The target is an ASCH domain-containing protein from Bacillota, possibly a single domain of a longer chain.

Target sequence: MRALSLRPDYAWEVLTGEKVFEYRTWPTKHRGDLLICATAKKIEGFISRHAIVVVEVTDCQKLSDGTYAWKLDNIRCIKPFPVKGQQRLFNVDDSLIEYPCEQDIIVIDGEEYVTDQFFDQYYEALVD

Its site includes a helical stretch (W12, L15, T16), a second helical region rich in acidic and aromatic residues (D116 to A125), and the strands and loops at L72 to C77 and I105 to T115. The binder is a 63-residue minibinder with three helices and a C-terminal tail.

Starting binder: MSPEQRERTLDFIDRHPEIYERFAARMQAKEAARAGDPGARLSDAELLRLFHRFLQLMDRALR

The predicted pose of the binder on its target:
């Protein structure tokens, strides 16, 4: 899968859906699945050095300041796994990507959530 | 967390108190083990912040 490294706090914001655009000084023609990885930078309360979430790149827009906005959509939780990030786009073996299974998901008010055990084991246990 | 995030989280707890109670018990047991002290506890504010983060892990896959 194509992958991109972000600061740990920005990778979290992508996961939560609070960050819908990634800004870069360079464009991409890549569309479809993108593995968002957290860099090695340690930020208190966030996960570093791991793949965090899978998204879809749906567009890349050139802004008036000459930077590019990459539109991110279709957020899918994964089991975070160790990754050594690279500059720009890089590839990660798809076999390393594990999604929550049915036992890791609970439906509350018609919405899908991960269980408290999944949160504790795969996310909270990994925060810096 | 924003006042809006806190209000949504509190509304969720009001609708599903059992989910919050189970979550809080898990986090308190983990804190007591981490500190090596069965009396060590997270504050209500810390629990609410953690519960908000837990709720953010929604599977949002477009299907």
């Amino acid at each position: 899968m194509r992958a991109l490294s972000l600061r740990p706090d920005y990778a979290w914001e992508v996961l939560t859906g609070e960050k819908v655009f990634e800004y870069r000084t360079w464009p991409t023609k890549h569309r479809g699945d993108l593995l968002i990885c957290a860099t090695a930078k340690k930020i208190e309360g966030f996960i570093s050095r791991h793949a965090i979430v899978v998204v879809e790149v749906t567009d890349c827009q050139k802004l008036s300041d000459g930077t590019y906005a990459w539109k991110l959509d279709n957020i899918r939780c994964i089991k975070p796994f160790p990754v050594k990030g690279q500059q720009r786009l890089f590839n990660v073996d798809d076999s390393l990507i594990e999604y929550p299974c049915e036992q890791d998901i609970i439906v509350i008010d018609g919405e899908e959530y991960v269980t408290d055990q999944f949160f504790d084991q795969y996310y909270e246990a990994l925060v810096d | 967390m924003s006042p809006e995030q806190r209000e949504r989280t509190l509304d969720f707890i009001d609708r599903h108190p059992e989910i919050y109670e189970r979550f809080a018990a898990r986090m308190q047991a983990k804190e007591a083990a981490r500190a090596g002290d069965p009396g060590a506890r997270l504050s209500d504010a810390e629990l609410l912040r953690l519960f908000h983060r837990f709720l953010q892990l929604m599977d949002r896959a477009l299907r």

All structures and effects here come from a prediction model, and real binding may differ. Each variant is made from the current lead, at first the starting binder, and compared with it.

The Q56M variant is predicted to bind more weakly than the current lead. Q56, in the binder's third helix, hydrogen-bonds to target W12 and rests against T16. Methionine lacks the amide for that bond, which may be why the model cannot place the variant reliably.

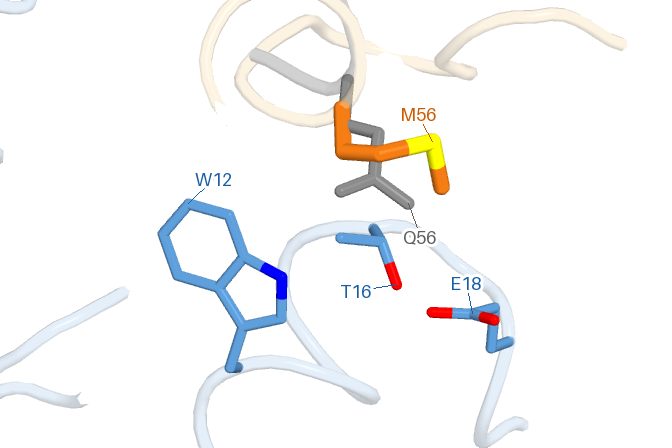
Q56M near target W12, T16 and E18, with the old side chain gray, the new one orange and target residues blue. The close-ups each come from a single predicted structure, whose polar contacts are dashed; the discussion ignores those that don't recur across predictions.

The binder is changed by R63F, with no net effect on predicted binding. The terminal arginine has no steady partner, and phenylalanine only grazes target Y113. Binder F54 and M58 gain contact with target V114 while binder L62 loses target N74, perhaps an even trade. The lead stays.

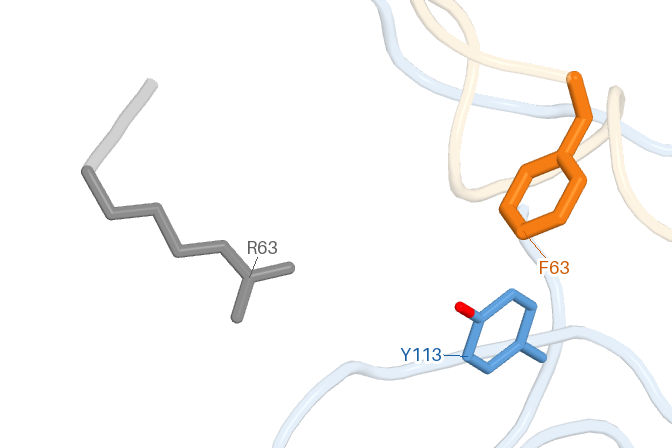
R63F beside target Y113, with the old binder overlaid on the new pose.

Computed for L55Y+M58A: weaker binding. Both original side chains lie against target Y113, and the variant's placement is uncertain. Enlarging one and trimming the other may spoil the fit around that ring, though their effects cannot be separated.

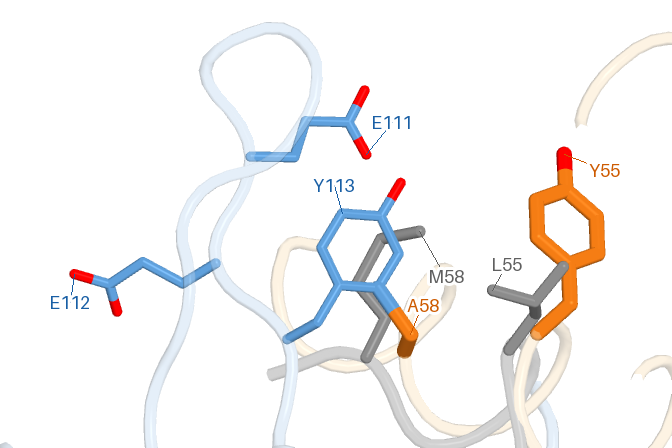
L55Y+M58A with target E111, E112 and Y113.

With Q5R+R53E, expected binding drops sharply, and no reliable pose emerges. Q5, in the first helix, only brushes target E18, whereas R53 lies against target W12 and F119 and hydrogen-bonds to the G45 backbone. Reversing its charge near an acidic surface is the likelier cause, but it is not tested alone.

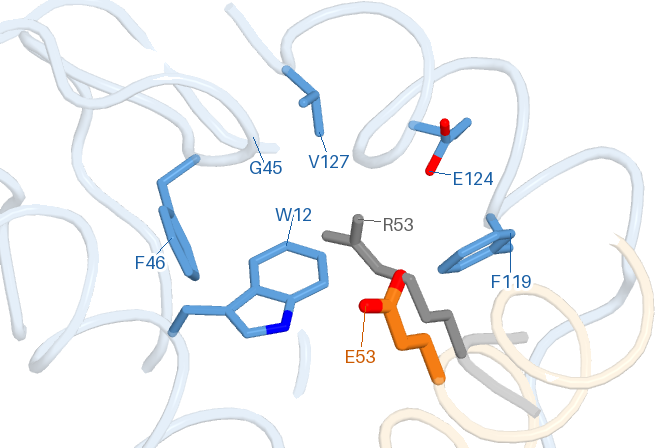
R53E among target W12, G45, F119 and E124.

Against the target, F54H makes for a much worse predicted binder. F54, in the third helix, covers target T115, D116 and F119. The smaller, more polar histidine probably cannot replace that hydrophobic surface, and the model no longer settles on a pose.

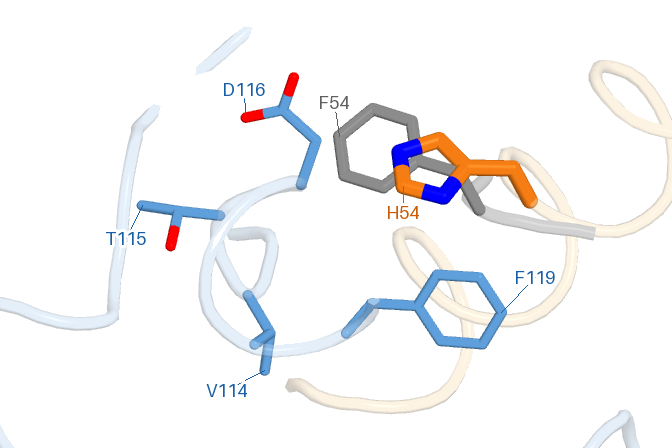
F54H with target V114, T115, D116 and F119.

The K30P variant is expected to bind far more weakly than the current lead, and its pose is unresolved. K30 forms a salt bridge with target D120. Proline removes the charge and probably also distorts the binder's second helix.

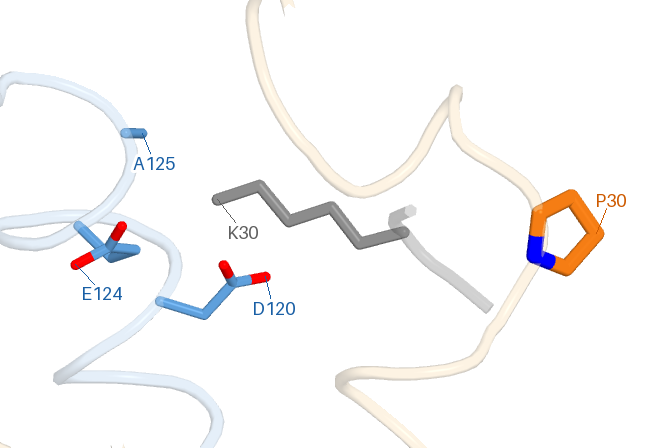
K30P near target D120, E124 and A125, overlaid on the earlier pose.

Changing the binder by A61P has no net effect on modelled binding. The tail alanine skims target N74 and I75, and proline skims only N74. Little seems to be gained or lost, and the mutation is not kept.

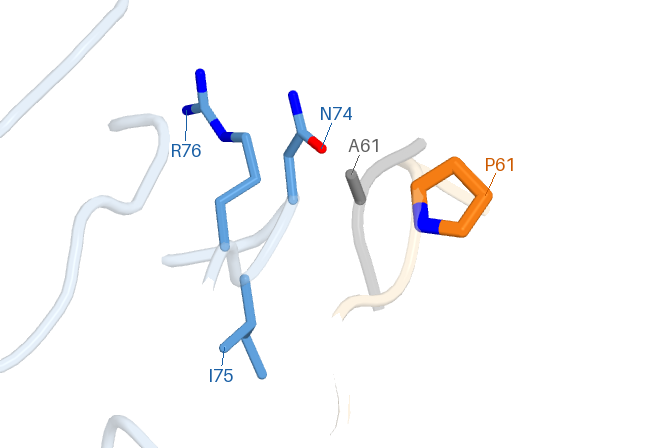
A61P beside target N74, I75 and R76.

Computed for R22A: weaker binding, with an uncertain pose. Alanine cannot make the salt bridge from the second helix to target D116. Binder R26 pairs with the same aspartate in the lead, but apparently does not suffice alone.

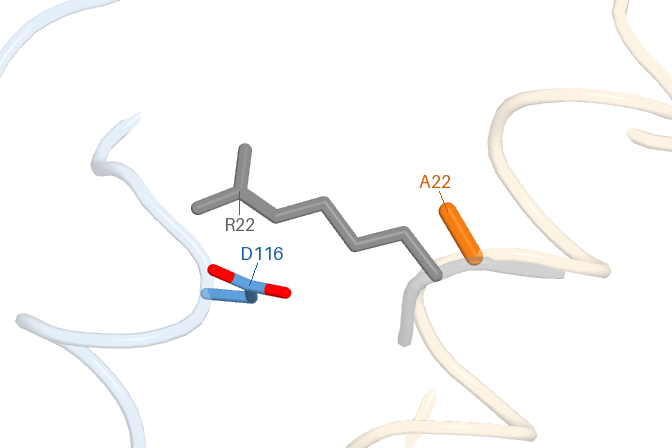
R22A opposite target D116.

With L57I, predicted binding goes up, and this variant becomes the current lead. At the start of the tail, both side chains sit in a hydrophobic pocket formed by target W12, L15, V114, F119 and Y123. Isoleucine's branching may fit it better, but the contacts do not explain the gain, and a backbone hydrogen bond to target V114 even disappears.

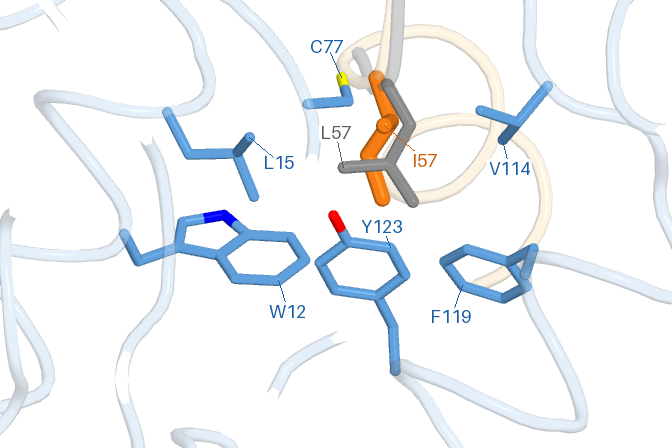
L57I among target W12, L15, V114, F119 and Y123.

Q56H+R60V makes for a much worse binder in the model, with no dependable placement. In the current lead, Q56 touches target T16 and hydrogen-bonds to E18, while R60 lightly brushes target L15, T16 and I75. Losing either polar side chain could be responsible.

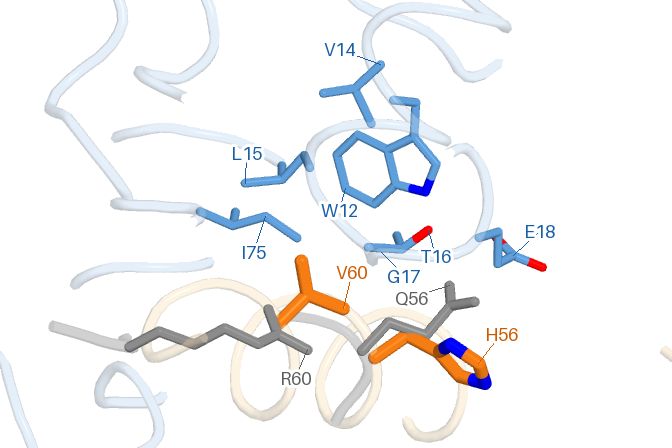
Q56H+R60V near target L15, T16, E18 and I75, overlaid on the earlier pose.

The R15H+R53K variant is predicted to bind more strongly, and it takes over as the lead. In the first helix, H15 gives up the salt bridge to target D109, and binder H16 no longer presses against that residue. K53 keeps the arginine's contacts with target W12, F119 and G45 and adds a salt bridge to E124. This pair alone cannot apportion the credit.

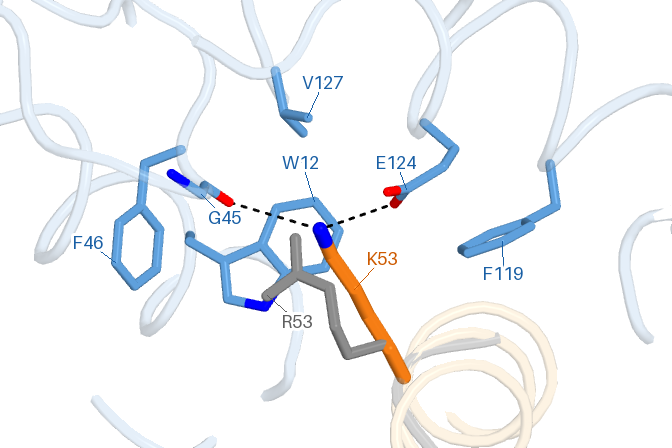
R53K among target W12, G45, F119 and E124.

The binder is changed by Q56T, and the expected result is impaired binding. Threonine still touches target T16, and binder K53 gains contact with target E124, so the contacts offer no clear explanation. The shorter side chain may lack glutamine's reach toward polar partners.

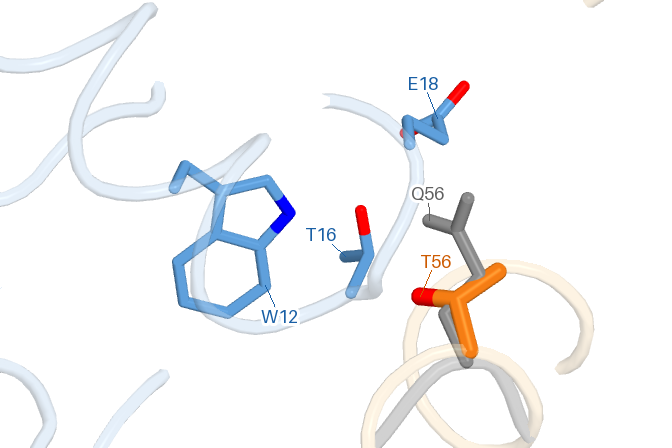
Q56T with target W12, T16 and E18.

Computed for D59A: tighter binding, giving a new lead. The tail aspartate only grazes target Y113. With alanine, the backbone hydrogen-bonds to the backbones of target C77 and E112, and the residue contacts target I105, although binder R60 loses a bond to target T16. Removing a negative charge near target E112 plausibly lets the tail settle in.

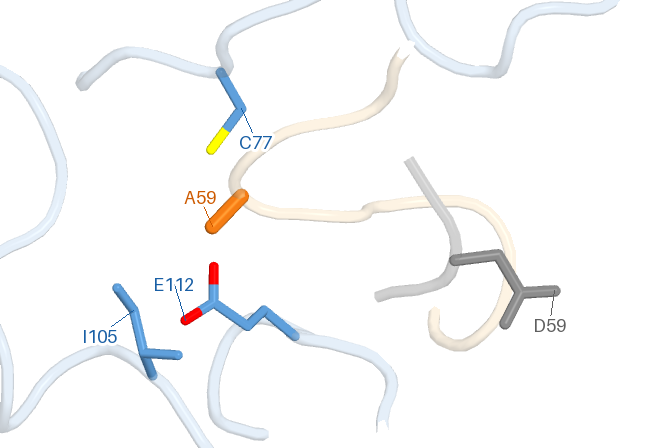
D59A with target C77, I105 and E112, with the old binder overlaid on the new pose.

With K53R, predicted binding falls steeply. Arginine retains target W12, F119 and G45 but loses the contact and salt bridge with E124. Since the charge is the same, lysine's length and compact tip seem to be what suit this spot.

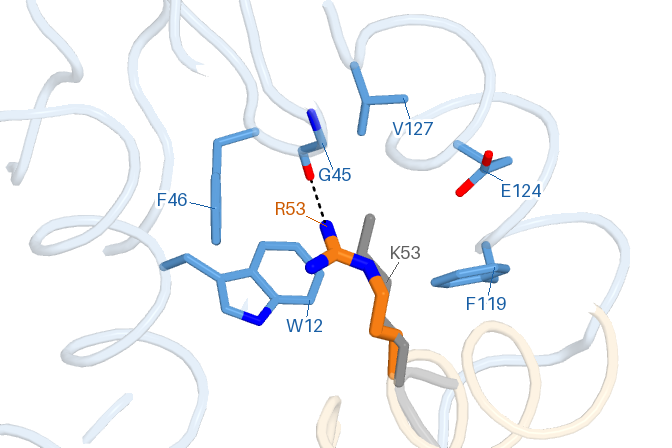
K53R among target W12, G45, F119 and E124.

Against the target, H15R makes for a worse predicted binder. It restores the salt bridge to target D109, along with binder H16's contact there, so the contacts do not account for the decline. A visible salt bridge need not be a net gain.

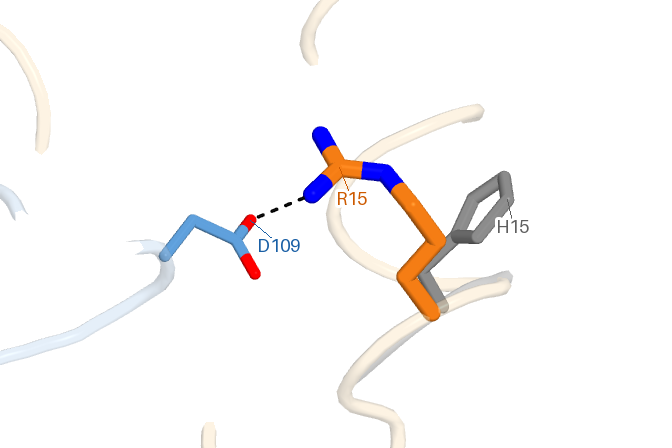
H15R opposite target D109.

The F54N+L55R variant is expected to bind far more weakly than the current lead, and the model cannot position it with confidence. F54's contact with target T115, D116 and F119 and L55's with target Y113 both rely on nonpolar side chains. Making them polar likely strips the third helix of much of its grip.

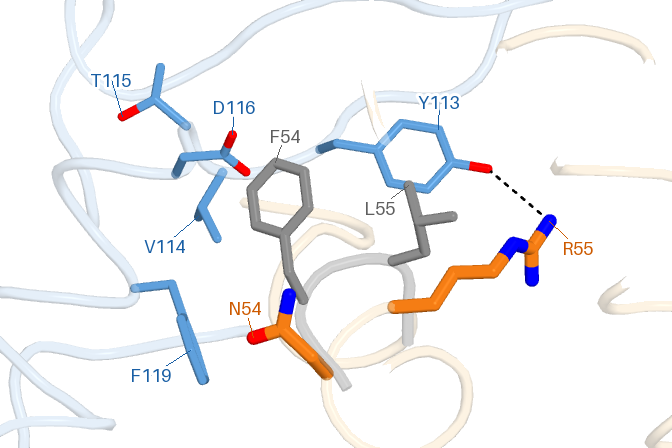
F54N+L55R along target Y113 to D116 and F119.

The binder is changed by H15R+A61V+L62S. Modelled binding is enhanced, and all three mutations are carried forward. R15 again pairs with target D109. V61 keeps the backbone hydrogen bond to target I75 and adds packing against it, while S62 only skims target D73 and N74, where leucine leaned on N74. Since H15R alone is unfavorable, the gain probably comes from the tail mutations, individually or together.

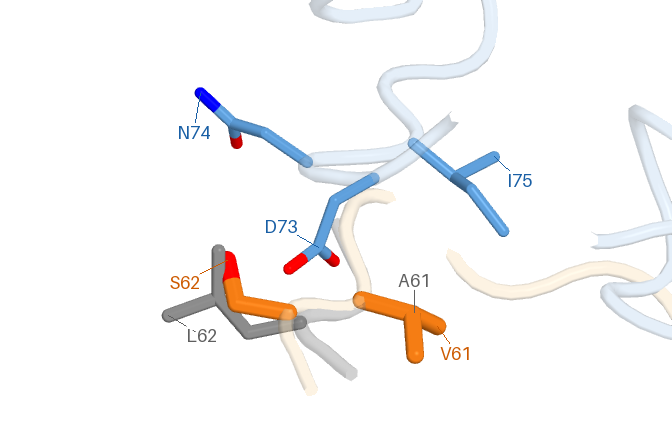
A61V+L62S beside target D73, N74 and I75.

Computed for K53Y+F54H+I57T: much weaker binding, in a shifted pose. Y53 moves to target T16 and E18, abandoning the E124 salt bridge. H54 retains only target F119, and T57 only target L15 and F119. The second helix loses contacts with target Q117, F119 and D120, and new tail contacts with target Y113 and V114 apparently cannot compensate. No single mutation can be blamed, though F54H is also costly alone.

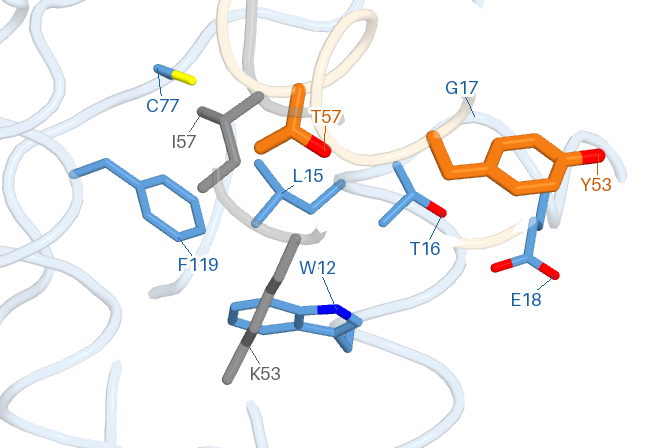
K53Y+I57T near target W12, L15, T16, E18 and F119.

The best design overall carries R53K+L57I+D59A+A61V+L62S, with position 15 back at arginine. It is predicted to bind far better than the starting binder, with a confidently modelled interface.

Final binder: MSPEQRERTLDFIDRHPEIYERFAARMQAKEAARAGDPGARLSDAELLRLFHKFLQIMARVSR

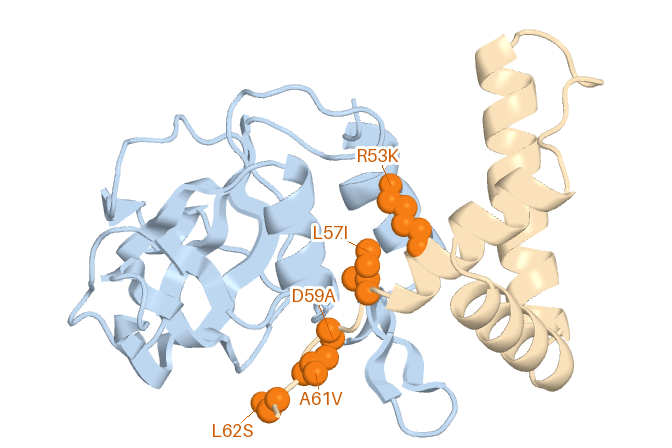
The final complex, with the target pale blue, the binder pale orange and side chains that differ from the start as orange spheres.

For this target, the predictions favor a hydrophobic center: isoleucine at binder position 57 in the pocket of target W12, L15, V114, F119 and Y123, phenylalanine at 54 against target F119, and leucine and methionine at 55 and 58 over target Y113. Around it they favor positive charges facing the acidic helical region, with binder R22 and R26 at target D116, K30 at D120, and lysine rather than arginine at 53 to reach E124. Glutamine fares best of the residues tried at 56.

In the tail, the model prefers alanine at 59, whose backbone pairs with the target's, and the combination of V61 and S62, with valine against target I75. Binder F12, H16 and I19 cover target I108 but are untested, and the salt bridge from position 15 shows no benefit on its own. The predictions argue against polar replacements in the hydrophobic center, proline at 30, and an acidic residue at 59 or, probably, at 53.